The binder covered a surface of a JAB domain-containing protein from Mycobacteriales made up of an acidic helix face, a neighbouring loop, several strands bearing aromatic side chains, and a second helix with the loop that follows it. The starting design was a helical minibinder of 93 residues. All structures and binding effects described here were computed rather than measured, and may be mistaken.

Target sequence: MRIFSGRLKNPPIGIRVSRSASKRIHSAARLADPRETGGLLLGWWQDGSIVIDSVIVLADNGATGTSWTRYEDQAQERLDTVLDVNGDPYLGYVGDWHSHPAPVGASHTDLRSLTRSSKQYQHPLALVIRLSDGTLRPYVAKRGKLRPAYLASSADSTSEDL

Starting binder sequence: MFGAEGARRAFKRLLRNAYRELARLAEESGGPGREEFIEEAEEFFEELLEDEELTPDEAREQIREFLREHEGLIGDLDKFMDLLDDLFDRSPF

Predicted starting complex, target first:
Amino acid sequence: MRIFSGRLKNPPIGIRVSRSASKRIHSAARLADPRETGGLLLGWWQDGSIVIDSVIVLADNGATGTSWTRYEDQAQERLDTVLDVNGDPYLGYVGDWHSHPAPVGASHTDLRSLTRSSKQYQHPLALVIRLSDGTLRPYVAKRGKLRPAYLASSADSTSEDL
Amino acid sequence: MFGAEGARRAFKRLLRNAYRELARLAEESGGPGREEFIEEAEEFFEELLEDEELTPDEAREQIREFLREHEGLIGDLDKFMDLLDDLFDRSPF
């Protein structure tokens, strides 16, 4: 029998994606295929995890099968509008998502942008890439450094099953 | 919340949400001091929103002190403190 006394110093950070957010990502990606699409992740931080409650889709008319651009003024305006209409005092920006019409995860440019953006916050930021086979691949950065990430169970989807 | 300007917008939204949620909690309490509390909180938060150099940590502490000073108008100080902490802890700040 082996007994392990230590804990990981930098444990993986969980990302919980609501059923409605997941469905919206898949629908938007299928509609845009073979072009990339993407947008914003909305939610909050809870117990060291990132909760993704909903998403914003930000169209990029110049998107291709290998590129999608987030325009900051457009993104900020859409974020403010959605948060004003929603009224949930806990809901906020927690990261970005976009789709790849190929079985390829985040690029070096994607990860550099994520790590750079994460320096502006105390809590981690998420990036979710939807691959061509429909899998969602999570990435997380905190204070300029990539951290191991995993998709946590969405077992709290009982209300979404009704 | 993109860049310094985005962070400032997010912080101001947090402050507005804090006022609204604390005011809602005071209304739900039904206490005789609730209307006075809500009016004084409105003025207090307007001053916080006007302070362009206010930090999230300073705001949180000033709101805590405001709540302590008005405990007589709000019956359950711990509930108000918990709500404030929930809002800030779930925020990016």

At the outset, the binder's M1 and F2 lay against target Y93, and its first helix paired R9 and R13 with the target's acidic helix. Its fourth helix covered target P89 and Y90, and its tail reached target W45 and H123. Each mutant was built on the running best, initially this design, and all swaps refer to binder positions.

What G3A+A4L did was reduce predicted binding. Both original residues, at the entrance to the first helix, had only grazed target Q120. In a shifted pose, A3 met target E72 and L4 met target Y93, while binder F2 left target L40, R70 and A75 for other partners. The added bulk may have unseated the N-terminus.

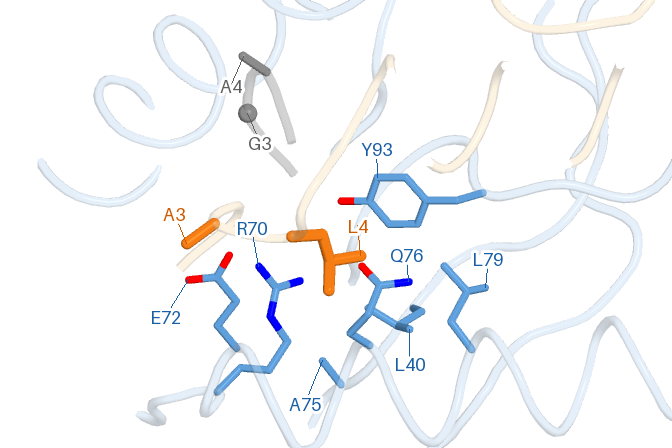
G3A+A4L with the old binder laid onto the new pose, old side chains in gray, new ones in orange, and target residues including E72 and Y93 in blue. In every panel, a dashed line is a polar contact in that particular model; the text counts only contacts that most of the models share.

With E21D+L87E, predicted affinity fell far below that of the running best, and no reliable binding mode emerged. Binder E21 had rested on target P89, and binder L87, in the fourth helix, on both P89 and Y90. Shortening one side chain and charging the other plausibly spoiled the cover over these rings.

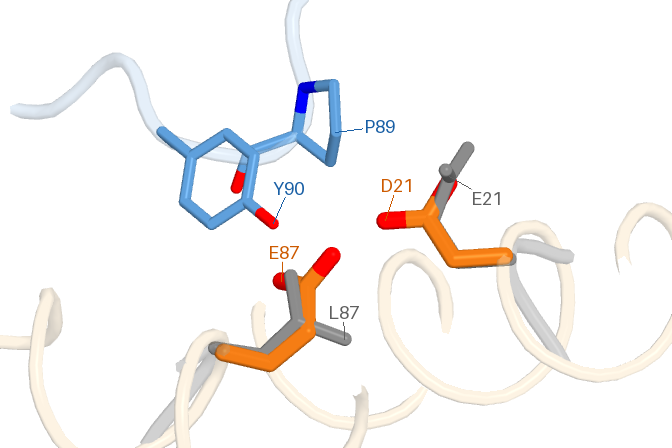
E21D+L87E laid onto the earlier design's pose, beside target P89 and Y90.

Introducing F2G+E21R+S91L brought a steep decline in predicted binding, and the binder could not be placed with confidence. Glycine removed the ring that had lain among target L40, R70, A75, Q76 and Y93. That was a plausible cause, but the other swaps altered residues touching target P89 and H123.

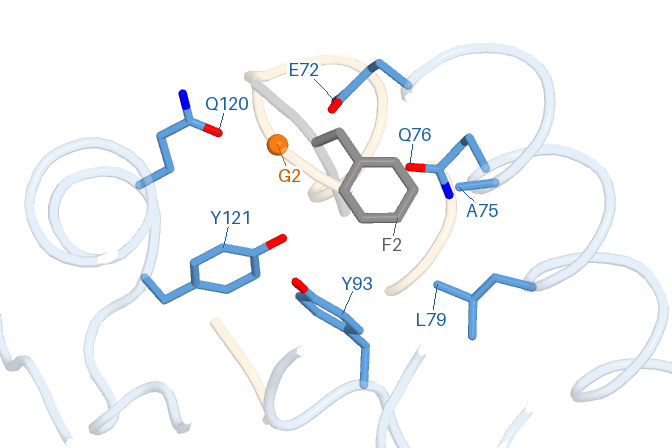
F2G near target A75, Q76 and Y93.

After M1Y+E21F+P92I, the binder was predicted to bind far more loosely, again without a dependable pose. M1 had contacted target Y93 and Y121, E21 target P89, and P92 target W45 and Y121. All three replacements were bulkier, but their effects could not be separated.

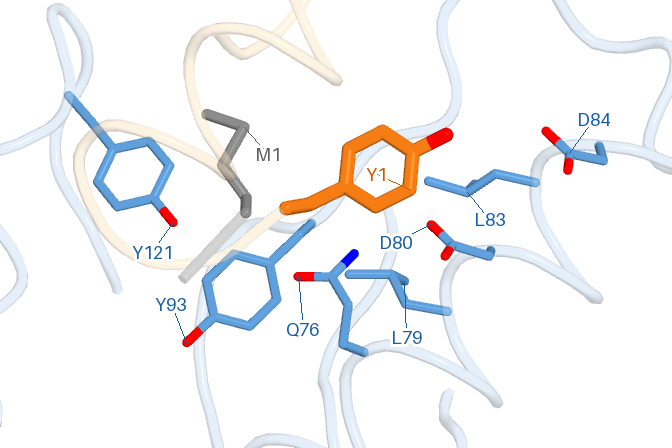
M1Y near target Q76, Y93 and Y121.

The D86E+P92T mutant was a much stronger predicted binder than the running best. The longer E86 added a hydrogen bond to its existing contact with target Y90. In the tail, T92 exchanged proline's partners for target W44 and V94 and hydrogen-bonded to the backbone of target Y93. Binder M1 also gained contacts with target G95 and D96, so the benefit may have involved both termini. This mutant became the running best.

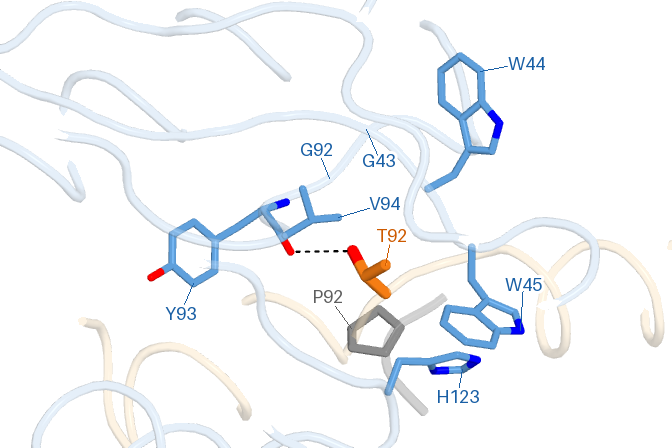
P92T among target W44, Y93 and V94.

The effect of A4T+N17M was to reduce predicted binding sharply, leaving the pose uncertain. Binder A4 had sat against target Q120, and N17, in the first helix, had hydrogen-bonded to the backbone of target P89. Methionine's side chain cannot donate that bond, although the branched threonine may also have fitted poorly.

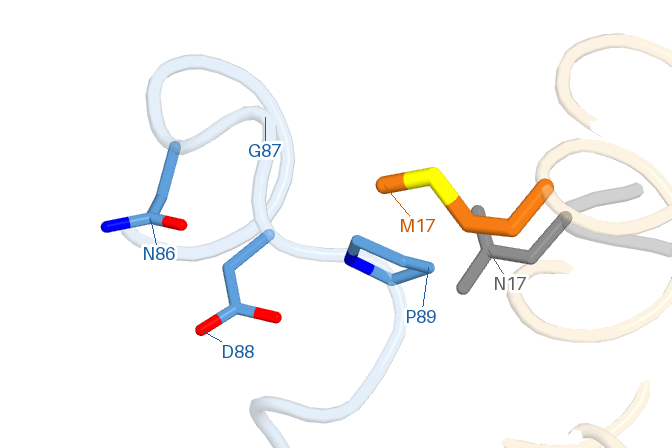
N17M beside the target loop from N86 to P89.

For F2A+L87S, modelled affinity dropped far below the running best, with no trustworthy arrangement of the complex. Binder F2 had filled a broad site including target A75, L79 and Y93, while L87 had covered target P89 and Y90. The mutant thus stripped hydrophobic surface from two separate patches.

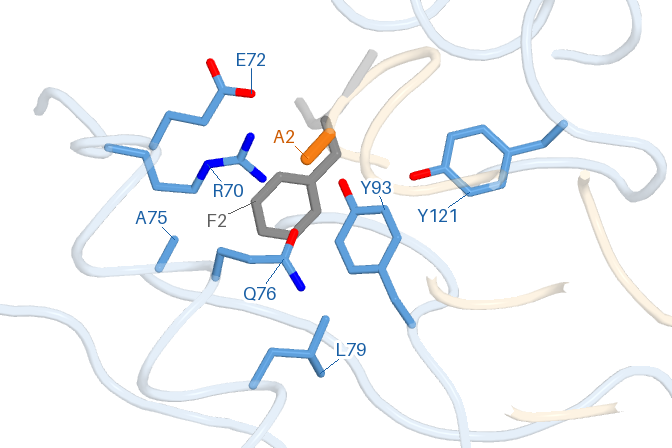
F2A laid onto the earlier design's pose, near target A75, L79 and Y93.

Introducing F2L+E46R gave an improvement in predicted binding. Leucine touched fewer residues than phenylalanine, but kept target E72 and Y93 and the backbone hydrogen bond to target S117, adding others to target Y93 and Y121. A smaller hydrophobe may have let the main chain settle more favorably. Position 46, in the second helix, made no persistent target contact with either residue, though a charge effect could not be excluded. Both swaps were carried forward.

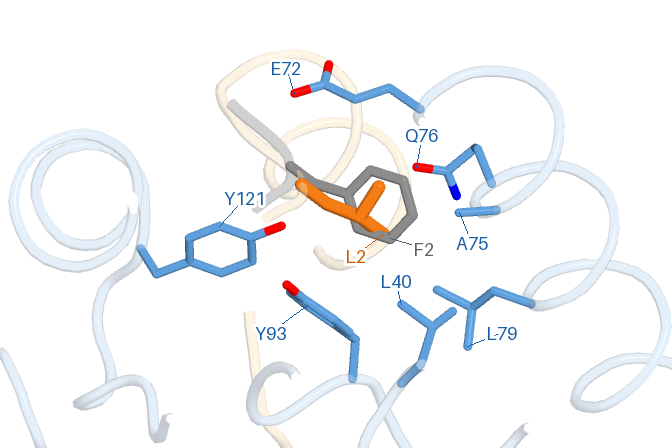
F2L near target E72, Y93 and Y121.

After E86D+S91A+T92P, the binder was expected to bind tighter. A91 rested on target Y90, which serine had only brushed. The other two swaps restored the starting residues: D86 gave up the hydrogen bond to Y90, and P92 now lay against target W44, G92, Y93 and V94. The earlier gain therefore seemed to reflect the seating of the termini more than a need for glutamate or threonine. This mutant became the running best.

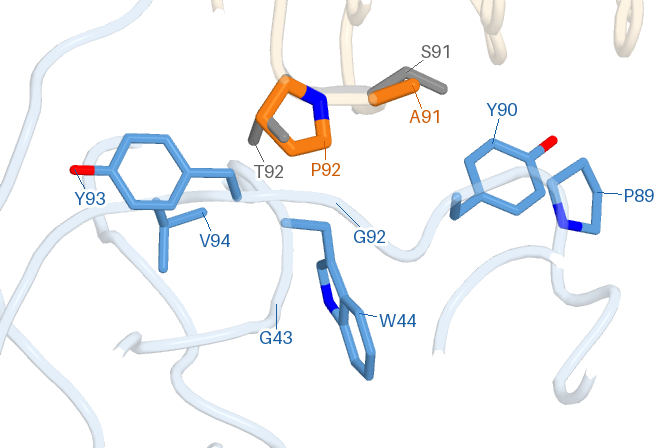
S91A and T92P near target W44, Y90 and V94.

The G6V+R13D+F93N mutant was a far weaker predicted binder than the running best. D13 lost arginine's salt bridges to target D80 and D84, and presumably faced repulsion from them. At the binder's C-terminus, N93 kept contact with target Q122 but lost target H123 and the backbone hydrogen bonds to both. V6 touched target Q76, which glycine had scarcely reached.

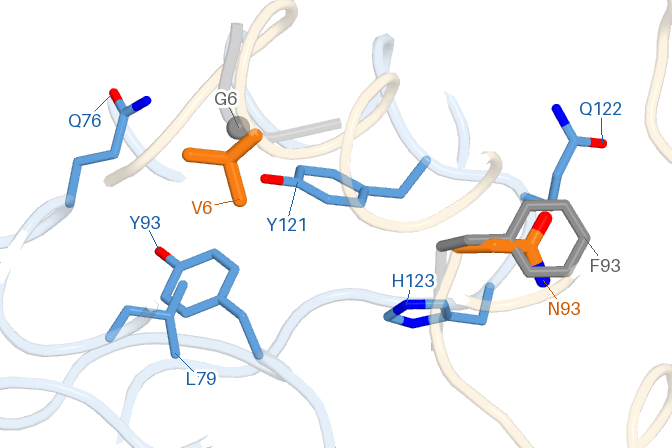
G6V and F93N, with target Q76, Q122 and H123.

What G6M+R90A did was reduce modelled binding severely. A90, at the end of the fourth helix, retained arginine's backbone hydrogen bond with target W45 and its contact with target Y90. M6 reached target A75, Q76 and L79, while binder L2 lost its backbone bond to target Y121. Crowding at position 6 was a possible explanation, although the arginine's charge was also gone.

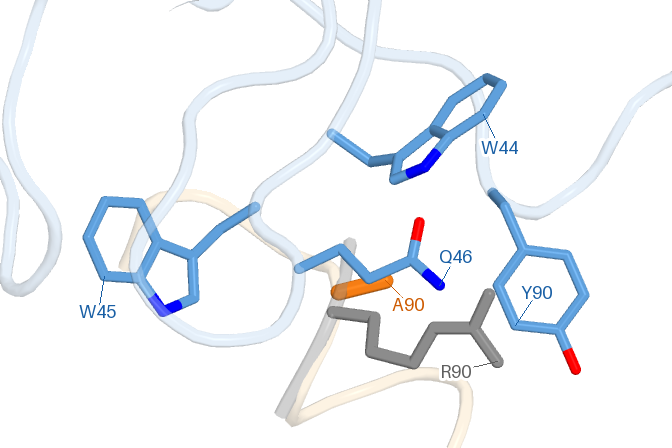
R90A beside target W45 and Y90.

With M1F+R13Y, predicted affinity decreased relative to the running best. F1 kept much of methionine's site and extended to target L125 and L127. Y13 still hydrogen-bonded to target D84 and the backbone of D80, but a neutral phenol could not reproduce the salt bridges. That loss may have outweighed the wider hydrophobic contact.

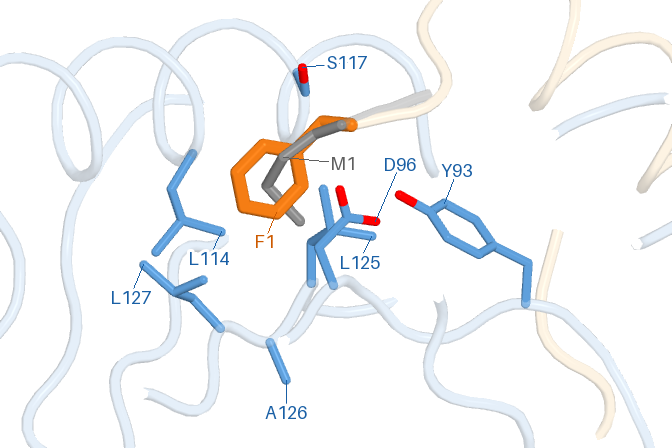
M1F near target D96, L114, L125 and L127.

Introducing G3S+G6R+E71R produced a decline in predicted binding. S3 traded glycine's backbone bond to target E72 for a hydrogen bond to target S117. R6 formed a salt bridge with target E72 and a hydrogen bond to Q76, while position 71, in the third helix, remained without lasting contacts. Binder M1 lost target G95 and D96, suggesting that the new interactions came at the expense of the N-terminal fit.

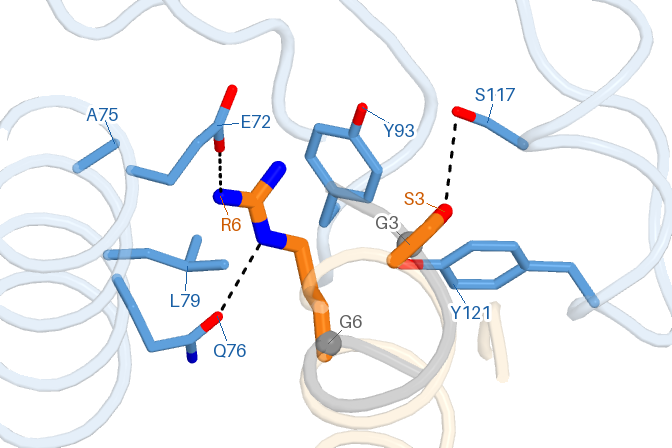
G3S and G6R near target E72, Q76 and S117.

After A4Q+D86V, the binder was predicted to bind about as before. Q4 still met target Q120 and V86 still met target Y90, although binder A91 lost touch with that ring. Position 86 apparently did not require a charge. The running best was retained.

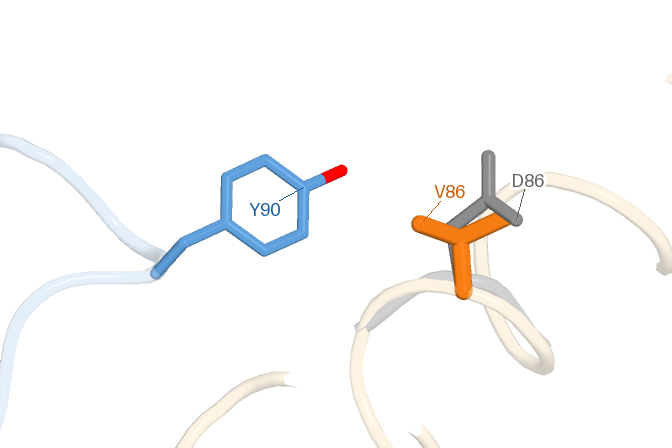
D86V beside target Y90.

The L2Y+L87M mutant was a weaker predicted binder than the running best. Y2 contacted target Q76 and Y93 but lacked leucine's backbone hydrogen bonds, and M87 kept target Y90 while losing P89. Both remained largely hydrophobic, so shape may have mattered at one site or both.

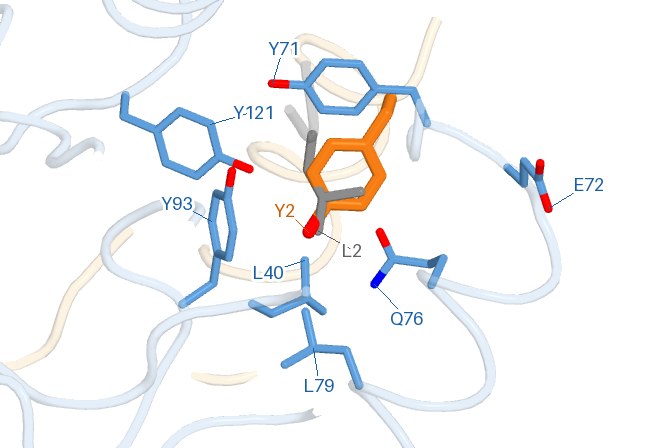
L2Y near target Q76 and Y93.

The effect of L2S+N17Y was a large reduction in predicted binding. Y17 touched target P89 as asparagine had, but S2 hardly reached target E72 and lost leucine's other interactions. Binder M1 moved from target G95 and D96 toward L40, A75 and Q76. A small polar residue at position 2 probably could not hold the N-terminus in place.

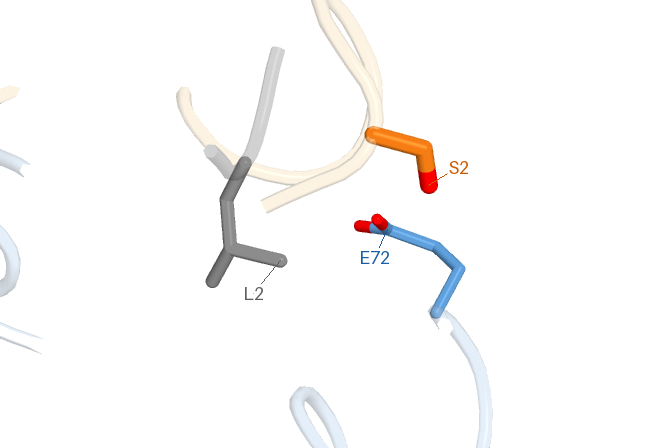
L2S near target E72, with the old binder laid onto the new pose.

For R9K+D82E, predicted affinity roughly matched the running best, which was kept. Lysine preserved the positive charge, the salt bridge to target D80 and the contact with target Q76, although binder R13 lost its own bridge to D80. Position 82, in the fourth helix, had no stable target contact before or after.

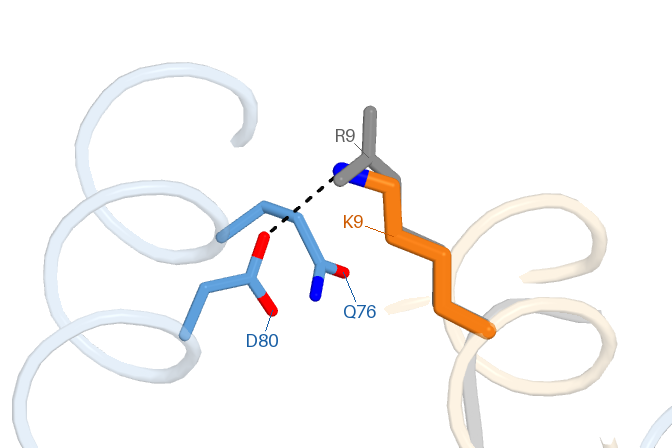
R9K beside target Q76 and D80.

The best design overall was the one obtained with E86D+S91A+T92P. It differed from the start only by F2L+E46R+S91A, had a confidently modelled interface, and was predicted to bind far better.

Final binder sequence: MLGAEGARRAFKRLLRNAYRELARLAEESGGPGREEFIEEAEEFFRELLEDEELTPDEAREQIREFLREHEGLIGDLDKFMDLLDDLFDRAPF

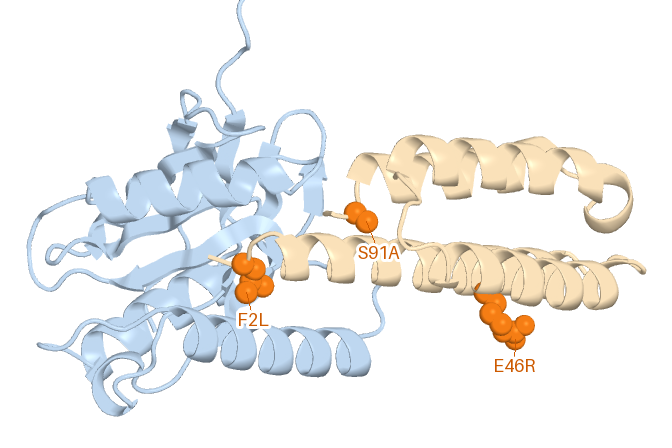
The final complex, with the target in pale blue, the binder in pale orange and the side chains that differ from the start as orange spheres.

Taken together, the predictions favored a binder held at both termini, although the swaps came in groups and individual preferences remained inferences. At the N-terminus, they favored methionine at position 1 against target G95, D96 and L114, and leucine at position 2 against target E72 and Y93 with its backbone hydrogen-bonded. Along the first helix, target D80 and D84 were best met by positive charge, with arginine or lysine at position 9 and arginine at 13.

At the other end, the predictions favored leucine at position 87 over target P89 and Y90, alanine at 91 against Y90, proline at 92 against target W44 and V94, and phenylalanine at 93 along target Q122 and H123. Position 86 was comparatively permissive. They argued against small or polar residues at 2 and 87, loss of the positive charge at 13, and replacement of the glycines at 3 and 6, where new side-chain contacts consistently accompanied weaker predicted binding.